# A minibinder against a Peptostreptococcus UPF0246 protein

The starting design, a 64-residue minibinder, laid its first helix across the UPF0246 protein HMPREF3195_00763 from Peptostreptococcus.

Target sequence: MITFISPAKGFNETSPSPKQIPSQIEKSKIIIDSLRNMCLEELSKLMKIKEDLASLNIERFKDFKFDQNGLSALFAYSGIQYKNIDPTSLSKDDLDYMDKHLRIISGLYGCLKPSDSIYPYRLEMLTKLPLKYGNTLHKNLYDFWSDSIYKDLEENSEGVIVNLASNEYSKVIKKYVKKDIIFVTCTFKVIKKDKLKIESTASKSARGKMLRYIAKNKINDYRDLMNFTEDGYEFRKELSKTEGNEIELIFTKNAI

Starting binder: IEFNEDPEDLPLYAERAEDDKDHLLFPGRATPADKALVDAIVEAHEDGDYDRLRRLLGEWADTQ

The predicted pose of the binder on its target:
Amino acid sequence: MITFISPAKGFNETSPSPKQIPSQIEKSKIIIDSLRNMCLEELSKLMKIKEDLASLNIERFKDFKFDQNGLSALFAYSGIQYKNIDPTSLSKDDLDYMDKHLRIISGLYGCLKPSDSIYPYRLEMLTKLPLKYGNTLHKNLYDFWSDSIYKDLEENSEGVIVNLASNEYSKVIKKYVKKDIIFVTCTFKVIKKDKLKIESTASKSARGKMLRYIAKNKINDYRDLMNFTEDGYEFRKELSKTEGNEIELIFTKNAI
Amino acid sequence: IEFNEDPEDLPLYAERAEDDKDHLLFPGRATPADKALVDAIVEAHEDGDYDRLRRLLGEWADTQ
Repeated sequence: MITFISPAKGFNETSPSPKQIPSQIEKSKIIIDSLRNMCLEELSKLMKIKEDLASLNIERFKDFKFDQNGLSALFAYSGIQYKNIDPTSLSKDDLDYMDKHLRIISGLYGCLKPSDSIYPYRLEMLTKLPLKYGNTLHKNLYDFWSDSIYKDLEENSEGVIVNLASNEYSKVIKKYVKKDIIFVTCTFKVIKKDKLKIESTASKSARGKMLRYIAKNKINDYRDLMNFTEDGYEFRKELSKTEGNEIELIFTKNAI
Repeated sequence: IEFNEDPEDLPLYAERAEDDKDHLLFPGRATPADKALVDAIVEAHEDGDYDRLRRLLGEWADTQ
């Protein structure tokens, strides 16, 4: 069973030593070379950001490194999801499990192991960056990455892939999922005024807690995900769906 | 900012705007106006009003 998650936009300054460089670094070099050739105005328009944030990213891309001296990916990303994973509180055995069974999806790096060496960047998967690879002009990052992220997940899946990512990042995988692979999405909803709503903060927190649950219990059967009860969530079988190889597990909690 | 993205991607940008609101709230820097704009984006998406959603996403991009 392999689980995949979204990246974050924020980065920490320190981490444990990373174990290796990312597996698809040659594709990352092509992306960085394209971004490095952009002026401030072009980058601001491309990423739909103000020039102050674009200037920061120009400086990041200028001397961007691909060596093993970066940050360990699981510890590098900062945000609500990653705070609720709480990597510094995980045991060596928990972290070793995550290196085998967790992947972080990135617009720049493609598919990351938790212990991969990364450097701070800004690049969202929806960014409409045209890229040449071989003799093909790719119109965007979804086209550029093609099935290569899915193939990394499938190779390590033992027939089961768990989706804990946002739709922006899961889109690069869902298109390629083969019918003999069990594809499980965990959806977290909040009960608010007798309605079920997906709230971004609650979803990120729950995804982080679910990853801790998976790692600490060494979960390898997606049916054991139904026992997740962190933060007052309960599994809702009556709301959950199975359509061929695609499974949606729905969890609900009351609004605070 | 002119938001000339494909209609099929607008729901993904609506999800990103809600995610970015949480980033602005941490450490509590989002204004009531920022929250109201994102609530309107979510409502336009839920209503299937993609013309309104496009306009609101353009306004949201101006705050980034």

The binder's acidic side chains paired with the target's Lys9, Lys48, Lys128, Lys171 and Lys204, while its Leu12 and Tyr13 rested on target Leu126. All structures and binding changes here were computed, and none was measured in the lab. Every replacement below was in the binder.

## The first helix and the chain ends

Trial 1 changed leucine 12 to methionine, glutamate 15 to proline and aspartate 19 to glycine. Leu12 had rested on target Leu126, Asn167 and Glu168, while Glu15 and Asp19 hydrogen-bonded to target Asn167 and Ser200, respectively. The predicted verdict was a large loss. No reliable pose emerged, perhaps because proline and glycine both destabilize helices, and both removed a hydrogen-bonding side chain.

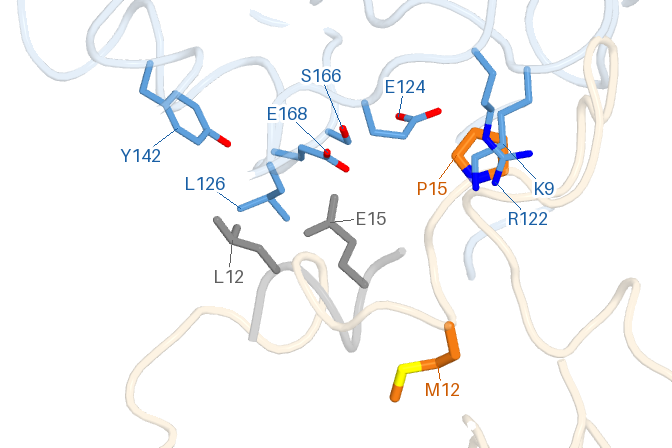
Leucine 12 to methionine and glutamate 15 to proline, overlaid on the earlier pose, with old side chains gray, new ones orange and target residues such as Leu126 and Glu168 blue. Throughout, dashed lines are the polar contacts of just the one model drawn; the description keeps to bonds found in a majority of the models.

Trial 2 changed leucine 12 to tryptophan, aspartate 22 to glutamine and glutamine 64 to tryptophan. Leu12 had lain on target Leu126, Asp22 had engaged target Ser200, Thr201 and Lys204, and Gln64 had grazed the target's Lys48 loop. Predicted affinity was severely compromised. The placement became uncertain, possibly through crowding at position 12 or the missing charge at 22.

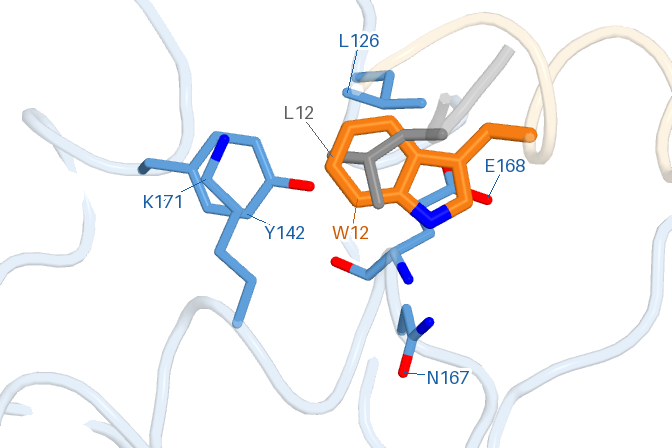
Leucine 12 to tryptophan, near target Leu126, Tyr142 and Asn167.

Trial 3 changed glutamate 5 to aspartate, aspartate 9 to leucine and aspartate 20 to glutamine. The old residues had formed salt bridges with target lysines: Glu5 with Lys48 and Lys128, Asp9 with Lys128 and Lys171, and Asp20 with Lys9. Modelled affinity came out behind the running best. No pose was trustworthy, and removing negative charge opposite lysines was a plausible cause.

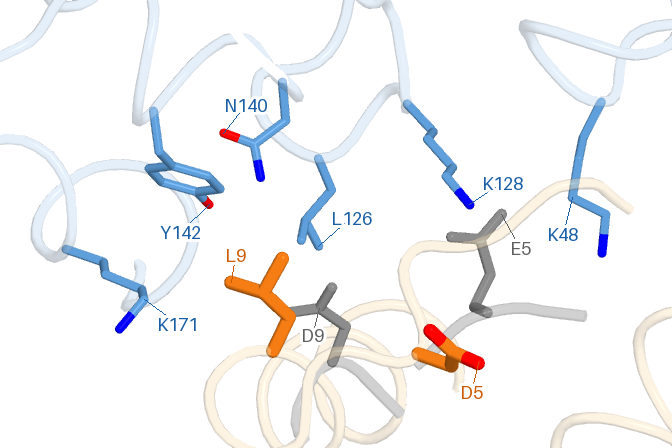
Aspartate 9 to leucine and glutamate 5 to aspartate, near target Lys48, Lys128 and Lys171.

Trial 4 changed tyrosine 50 to phenylalanine, aspartate 51 to alanine and threonine 63 to serine, all in the third helix. Only Thr63 had come near the target, brushing Lys50. The computed binding outlook was about neutral, so the starting design stayed. Ser63 brushed the same lysine, and these positions probably lay too far out to matter much.

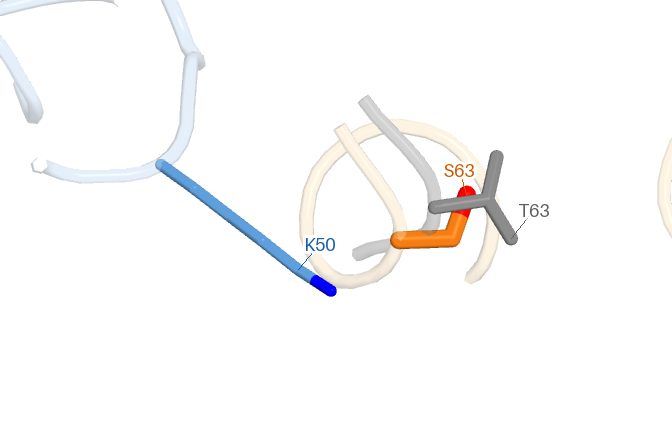
Threonine 63 to serine, beside target Lys50.

Trial 5 changed glutamate 5 to aspartate, glutamate 15 to tyrosine and glutamine 64 to arginine. Glu5 had bridged target Lys48 and Lys128, Glu15 had hydrogen-bonded to target Asn167, and Gln64 had made only glancing contact. The swap was predicted to leave a much weaker binder. No dependable pose remained. Tyrosine may have fitted the polar site poorly, and arginine added positive charge near target lysines.

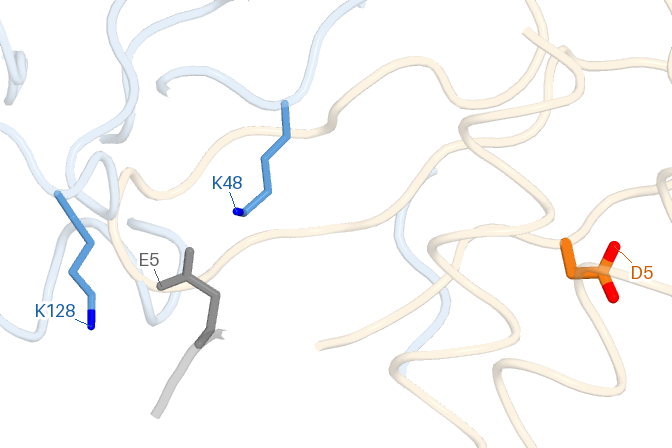
Glutamate 5 to aspartate, overlaid on the earlier pose near target Lys48 and Lys128.

Trial 6 changed glutamate 2 to serine, glutamate 5 to aspartate and threonine 63 to serine. Glu2 had lacked a steady contact, Glu5 had bridged target Lys48 and Lys128, and Thr63 had skimmed target Lys50. The predicted verdict was a gain, making this the running best. Ser2 made a backbone hydrogen bond to target Lys48, Asp5 kept its salt bridges, and Glu15 gained hydrogen bonds to target Ser166 and the Glu168 backbone. The binder may have seated better, though no single replacement could take the credit. Asp5 was evidently tolerable, which pointed to its companions in trials 3 and 5.

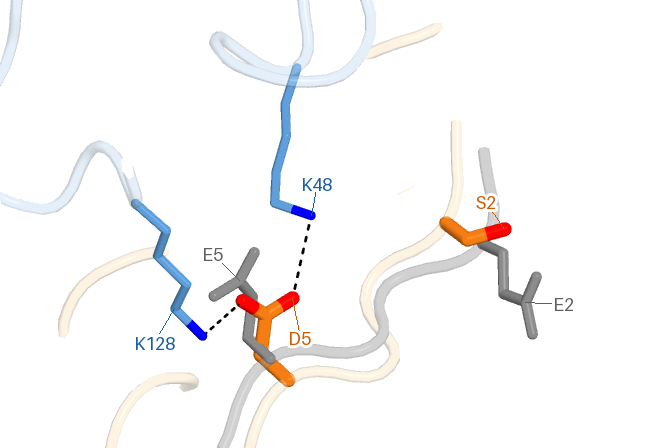
Glutamate 5 to aspartate and glutamate 2 to serine, beside target Lys48 and Lys128.

## The binder's body and the Asn167 site

Trial 7 changed lysine 21 to tyrosine, aspartate 34 to asparagine and histidine 45 to leucine. None had held a steady contact with the target. Predicted affinity improved, and all three were carried forward. The new residues made no steady contacts either, although Asp19 formed a hydrogen bond to target Ser200 and Asp20 lost a salt bridge to target Arg122. The contacts did not clearly explain the gain.

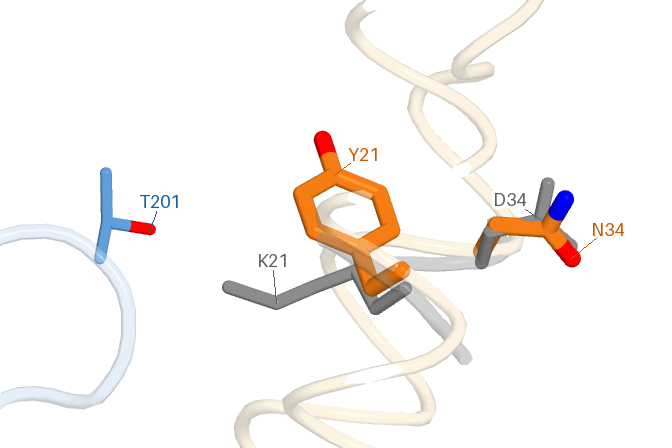
Lysine 21 to tyrosine and aspartate 34 to asparagine, with target Thr201.

Trial 8 changed isoleucine 1 to leucine, glutamate 15 to arginine and glutamine 64 to asparagine. Ile1 had leaned on target Lys48 and Ile49, Glu15 had hydrogen-bonded to target Asn167 and the Asn167 and Glu168 backbone, and Gln64 had grazed target Lys50. Modelled affinity fell far behind the running best. No reliable placement was found. Arginine was the likeliest cause, since its side chain cannot accept hydrogen bonds from backbone amides as a carboxylate can.

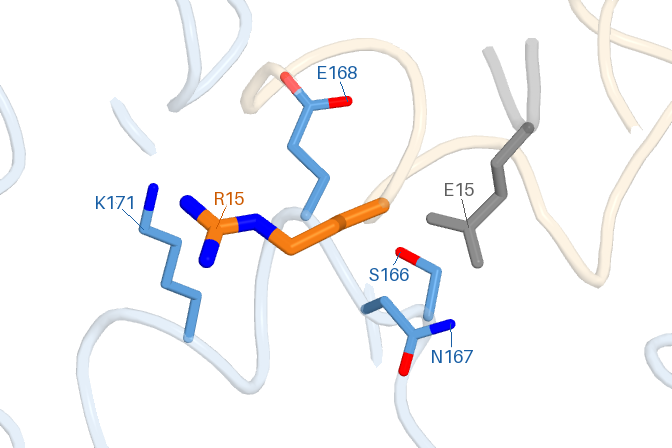
Glutamate 15 to arginine, overlaid on the earlier pose near target Ser166, Asn167 and Glu168.

Trial 9 changed glutamate 15 to valine, arginine 16 to tryptophan and aspartate 22 to tyrosine. Glu15 had held the target's Asn167 site, while Arg16 and Asp22 had formed salt bridges with target Glu168 and Lys204, respectively. The computed outlook was strongly negative. The pose became uncertain, probably because uncharged side chains could not sustain those polar pairings.

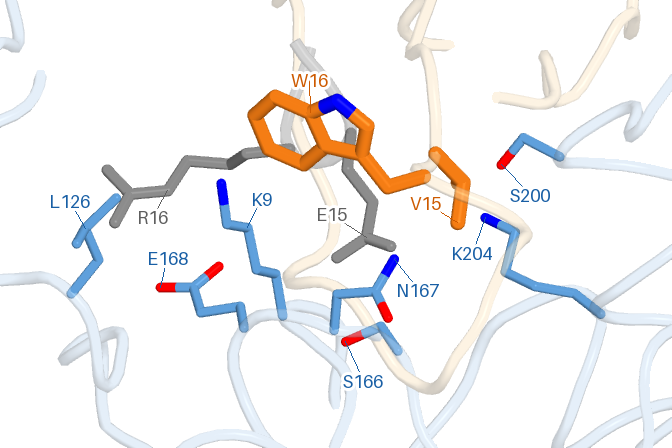
Arginine 16 to tryptophan and glutamate 15 to valine, overlaid on the earlier pose near target Leu126, Asn167 and Glu168.

## Around Ser200 and the flanking lysines

Trial 10 changed glutamate 18 to serine, aspartate 19 to glutamate and alanine 61 to threonine. Glu18 had rested on target Ser200, Asp19 had hydrogen-bonded to it, and Ala61 had brushed target Lys48 and Lys50. The result was a far weaker predicted binder. Ser18 scarcely reached Ser200, Glu19 lay against target Lys204 without the hydrogen bond, and Thr61 met target Lys48. The charge at 19 was preserved, so side-chain length may have mattered.

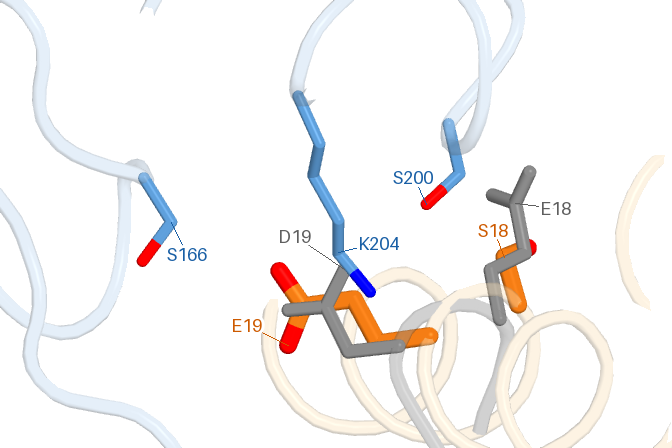
Aspartate 19 to glutamate and glutamate 18 to serine, near target Ser200 and Lys204.

Trial 11 changed aspartate 5 to asparagine, glutamate 18 to leucine and aspartate 62 to glutamate. Asp5 had bridged target Lys48 and Lys128, Glu18 had touched target Ser200, and Asp62 had skimmed target Lys50. The predicted verdict was a loss. Leu18 and Glu62 kept similar contacts, but Asn5 lost the salt bridges, and Asp19 lost its hydrogen bond to Ser200. Since glutamate and aspartate had both served at position 5, charge probably mattered there.

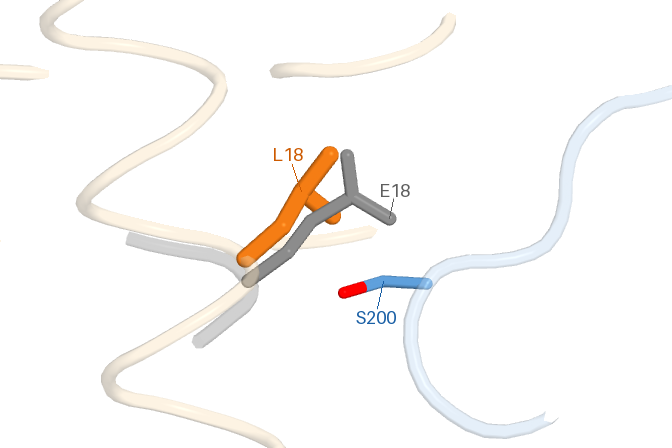
Glutamate 18 to leucine, beside target Ser200.

Trial 12 changed isoleucine 1 to valine, aspartate 9 to glutamate and glutamate 15 to aspartate. Ile1 had touched target Lys48 and Ile49, Asp9 had bridged target Lys128 and Lys171, and Glu15 had bonded to the target's Asn167 site. Predicted affinity was badly compromised. Although every charge was conserved, no credible pose resulted. Asp15 may have been too short to reach the target backbone.

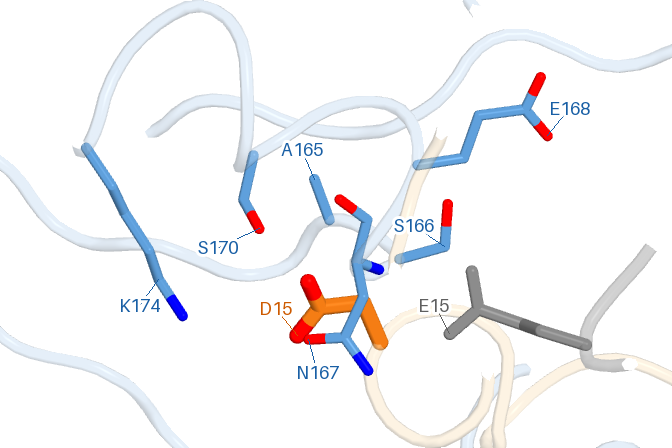
Glutamate 15 to aspartate, overlaid on the earlier pose near target Ser166, Asn167 and Glu168.

Trial 13 changed phenylalanine 3 to methionine, aspartate 20 to glutamate and phenylalanine 26 to tryptophan. Phe3 had lain against target Lys48, Asp20 had paired with target Lys9, and Phe26 had no steady contact in the running best. Modelled affinity came out behind. Glu20 switched its salt bridge to target Arg122 and Trp26 reached target Lys83, but Met3 and Ser2 both lost hold of Lys48. A looser N-terminal loop may have outweighed the new contacts.

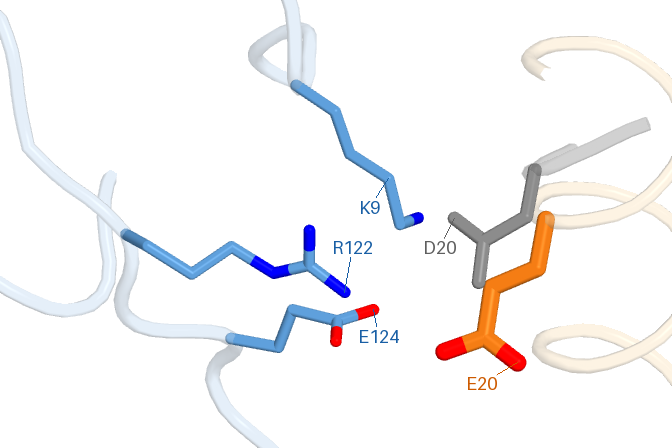
Aspartate 20 to glutamate, near target Lys9, Arg122 and Glu124.

## Along the first helix

Trial 14 changed proline 11 to alanine, proline 27 to asparagine and alanine 36 to arginine. None had steadily touched the target. The computed outlook was strongly positive, and this became the running best. The new residues also stayed clear of the target, but Glu8 gained a salt bridge to target Lys171, and Arg16 traded its salt bridge with target Glu168 for a hydrogen bond to the target's Met47 backbone. Proline lacks the amide hydrogen that helices rely on, so removing both may have steadied the binding helix, though neither was tested alone.

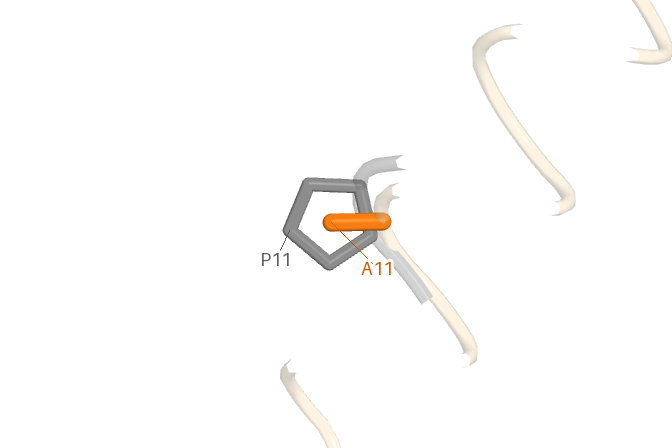
Proline 11 to alanine, with no target residue close enough to draw.

Trial 15 changed tyrosine 13 to phenylalanine, aspartate 19 to leucine and leucine 25 to lysine. Tyr13 had rested on target Lys48 and Leu126, Asp19 had paired with target Lys204 while lying near target Glu168, and Leu25 had grazed target Thr201. The swap was predicted to weaken binding greatly. Phe13 kept its packing and Lys25 had no steady contact. Leu19 met Lys204 through packing and a backbone hydrogen bond but could not form the salt bridge, a plausible contributor to the loss.

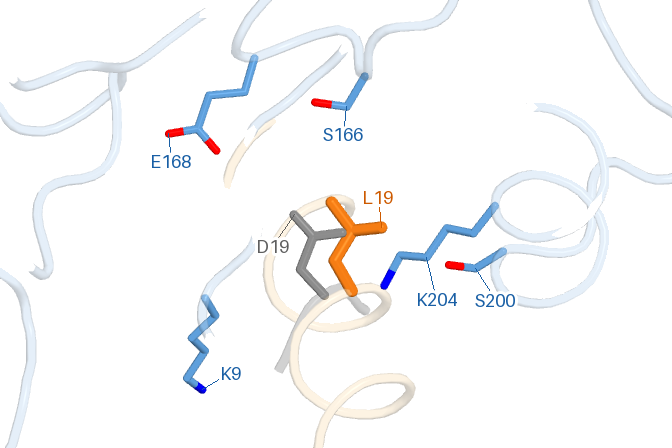
Aspartate 19 to leucine, near target Glu168, Ser200 and Lys204.

## The interface as a whole

The best design came from trial 14 and also carried the replacements from trials 6 and 7. It was predicted to bind far better than the start, with a confidently modelled interface.

Final binder: ISFNDDPEDLALYAERAEDDYDHLLFNGRATPANKRLVDAIVEALEDGDYDRLRRLLGEWADSQ

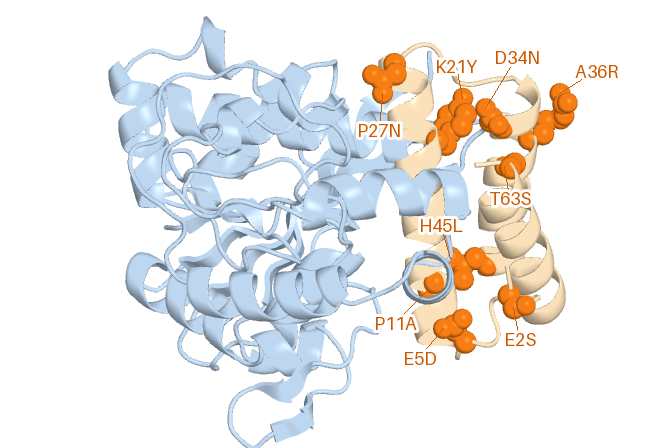
The final complex, with the target pale blue, the binder pale orange and side chains that differ from the start as orange spheres.

The predictions favored acidic binder residues facing the target's lysines: Asp5 at Lys48 and Lys128, Glu8 at Lys171, Asp9 at Lys128, Asp20 at Lys9 and Arg122, and Asp19 and Asp22 at Lys204. They favored glutamate at binder position 15, reaching target Ser166, Asn167 and the nearby backbone. Packing came from the binder's Leu12 and Tyr13 on target Leu126, Ile1 and Phe3 on target Lys48, and Phe26 on target Gly79, Ile80 and Lys83.

Because replacements always came in groups, the lessons for single positions remained inferences. The predictions argued against neutralizing the interface acids, enlarging Leu12, or changing Glu15 or Asp19 even to the other acid. They favored keeping those contact residues on a first helix free of prolines.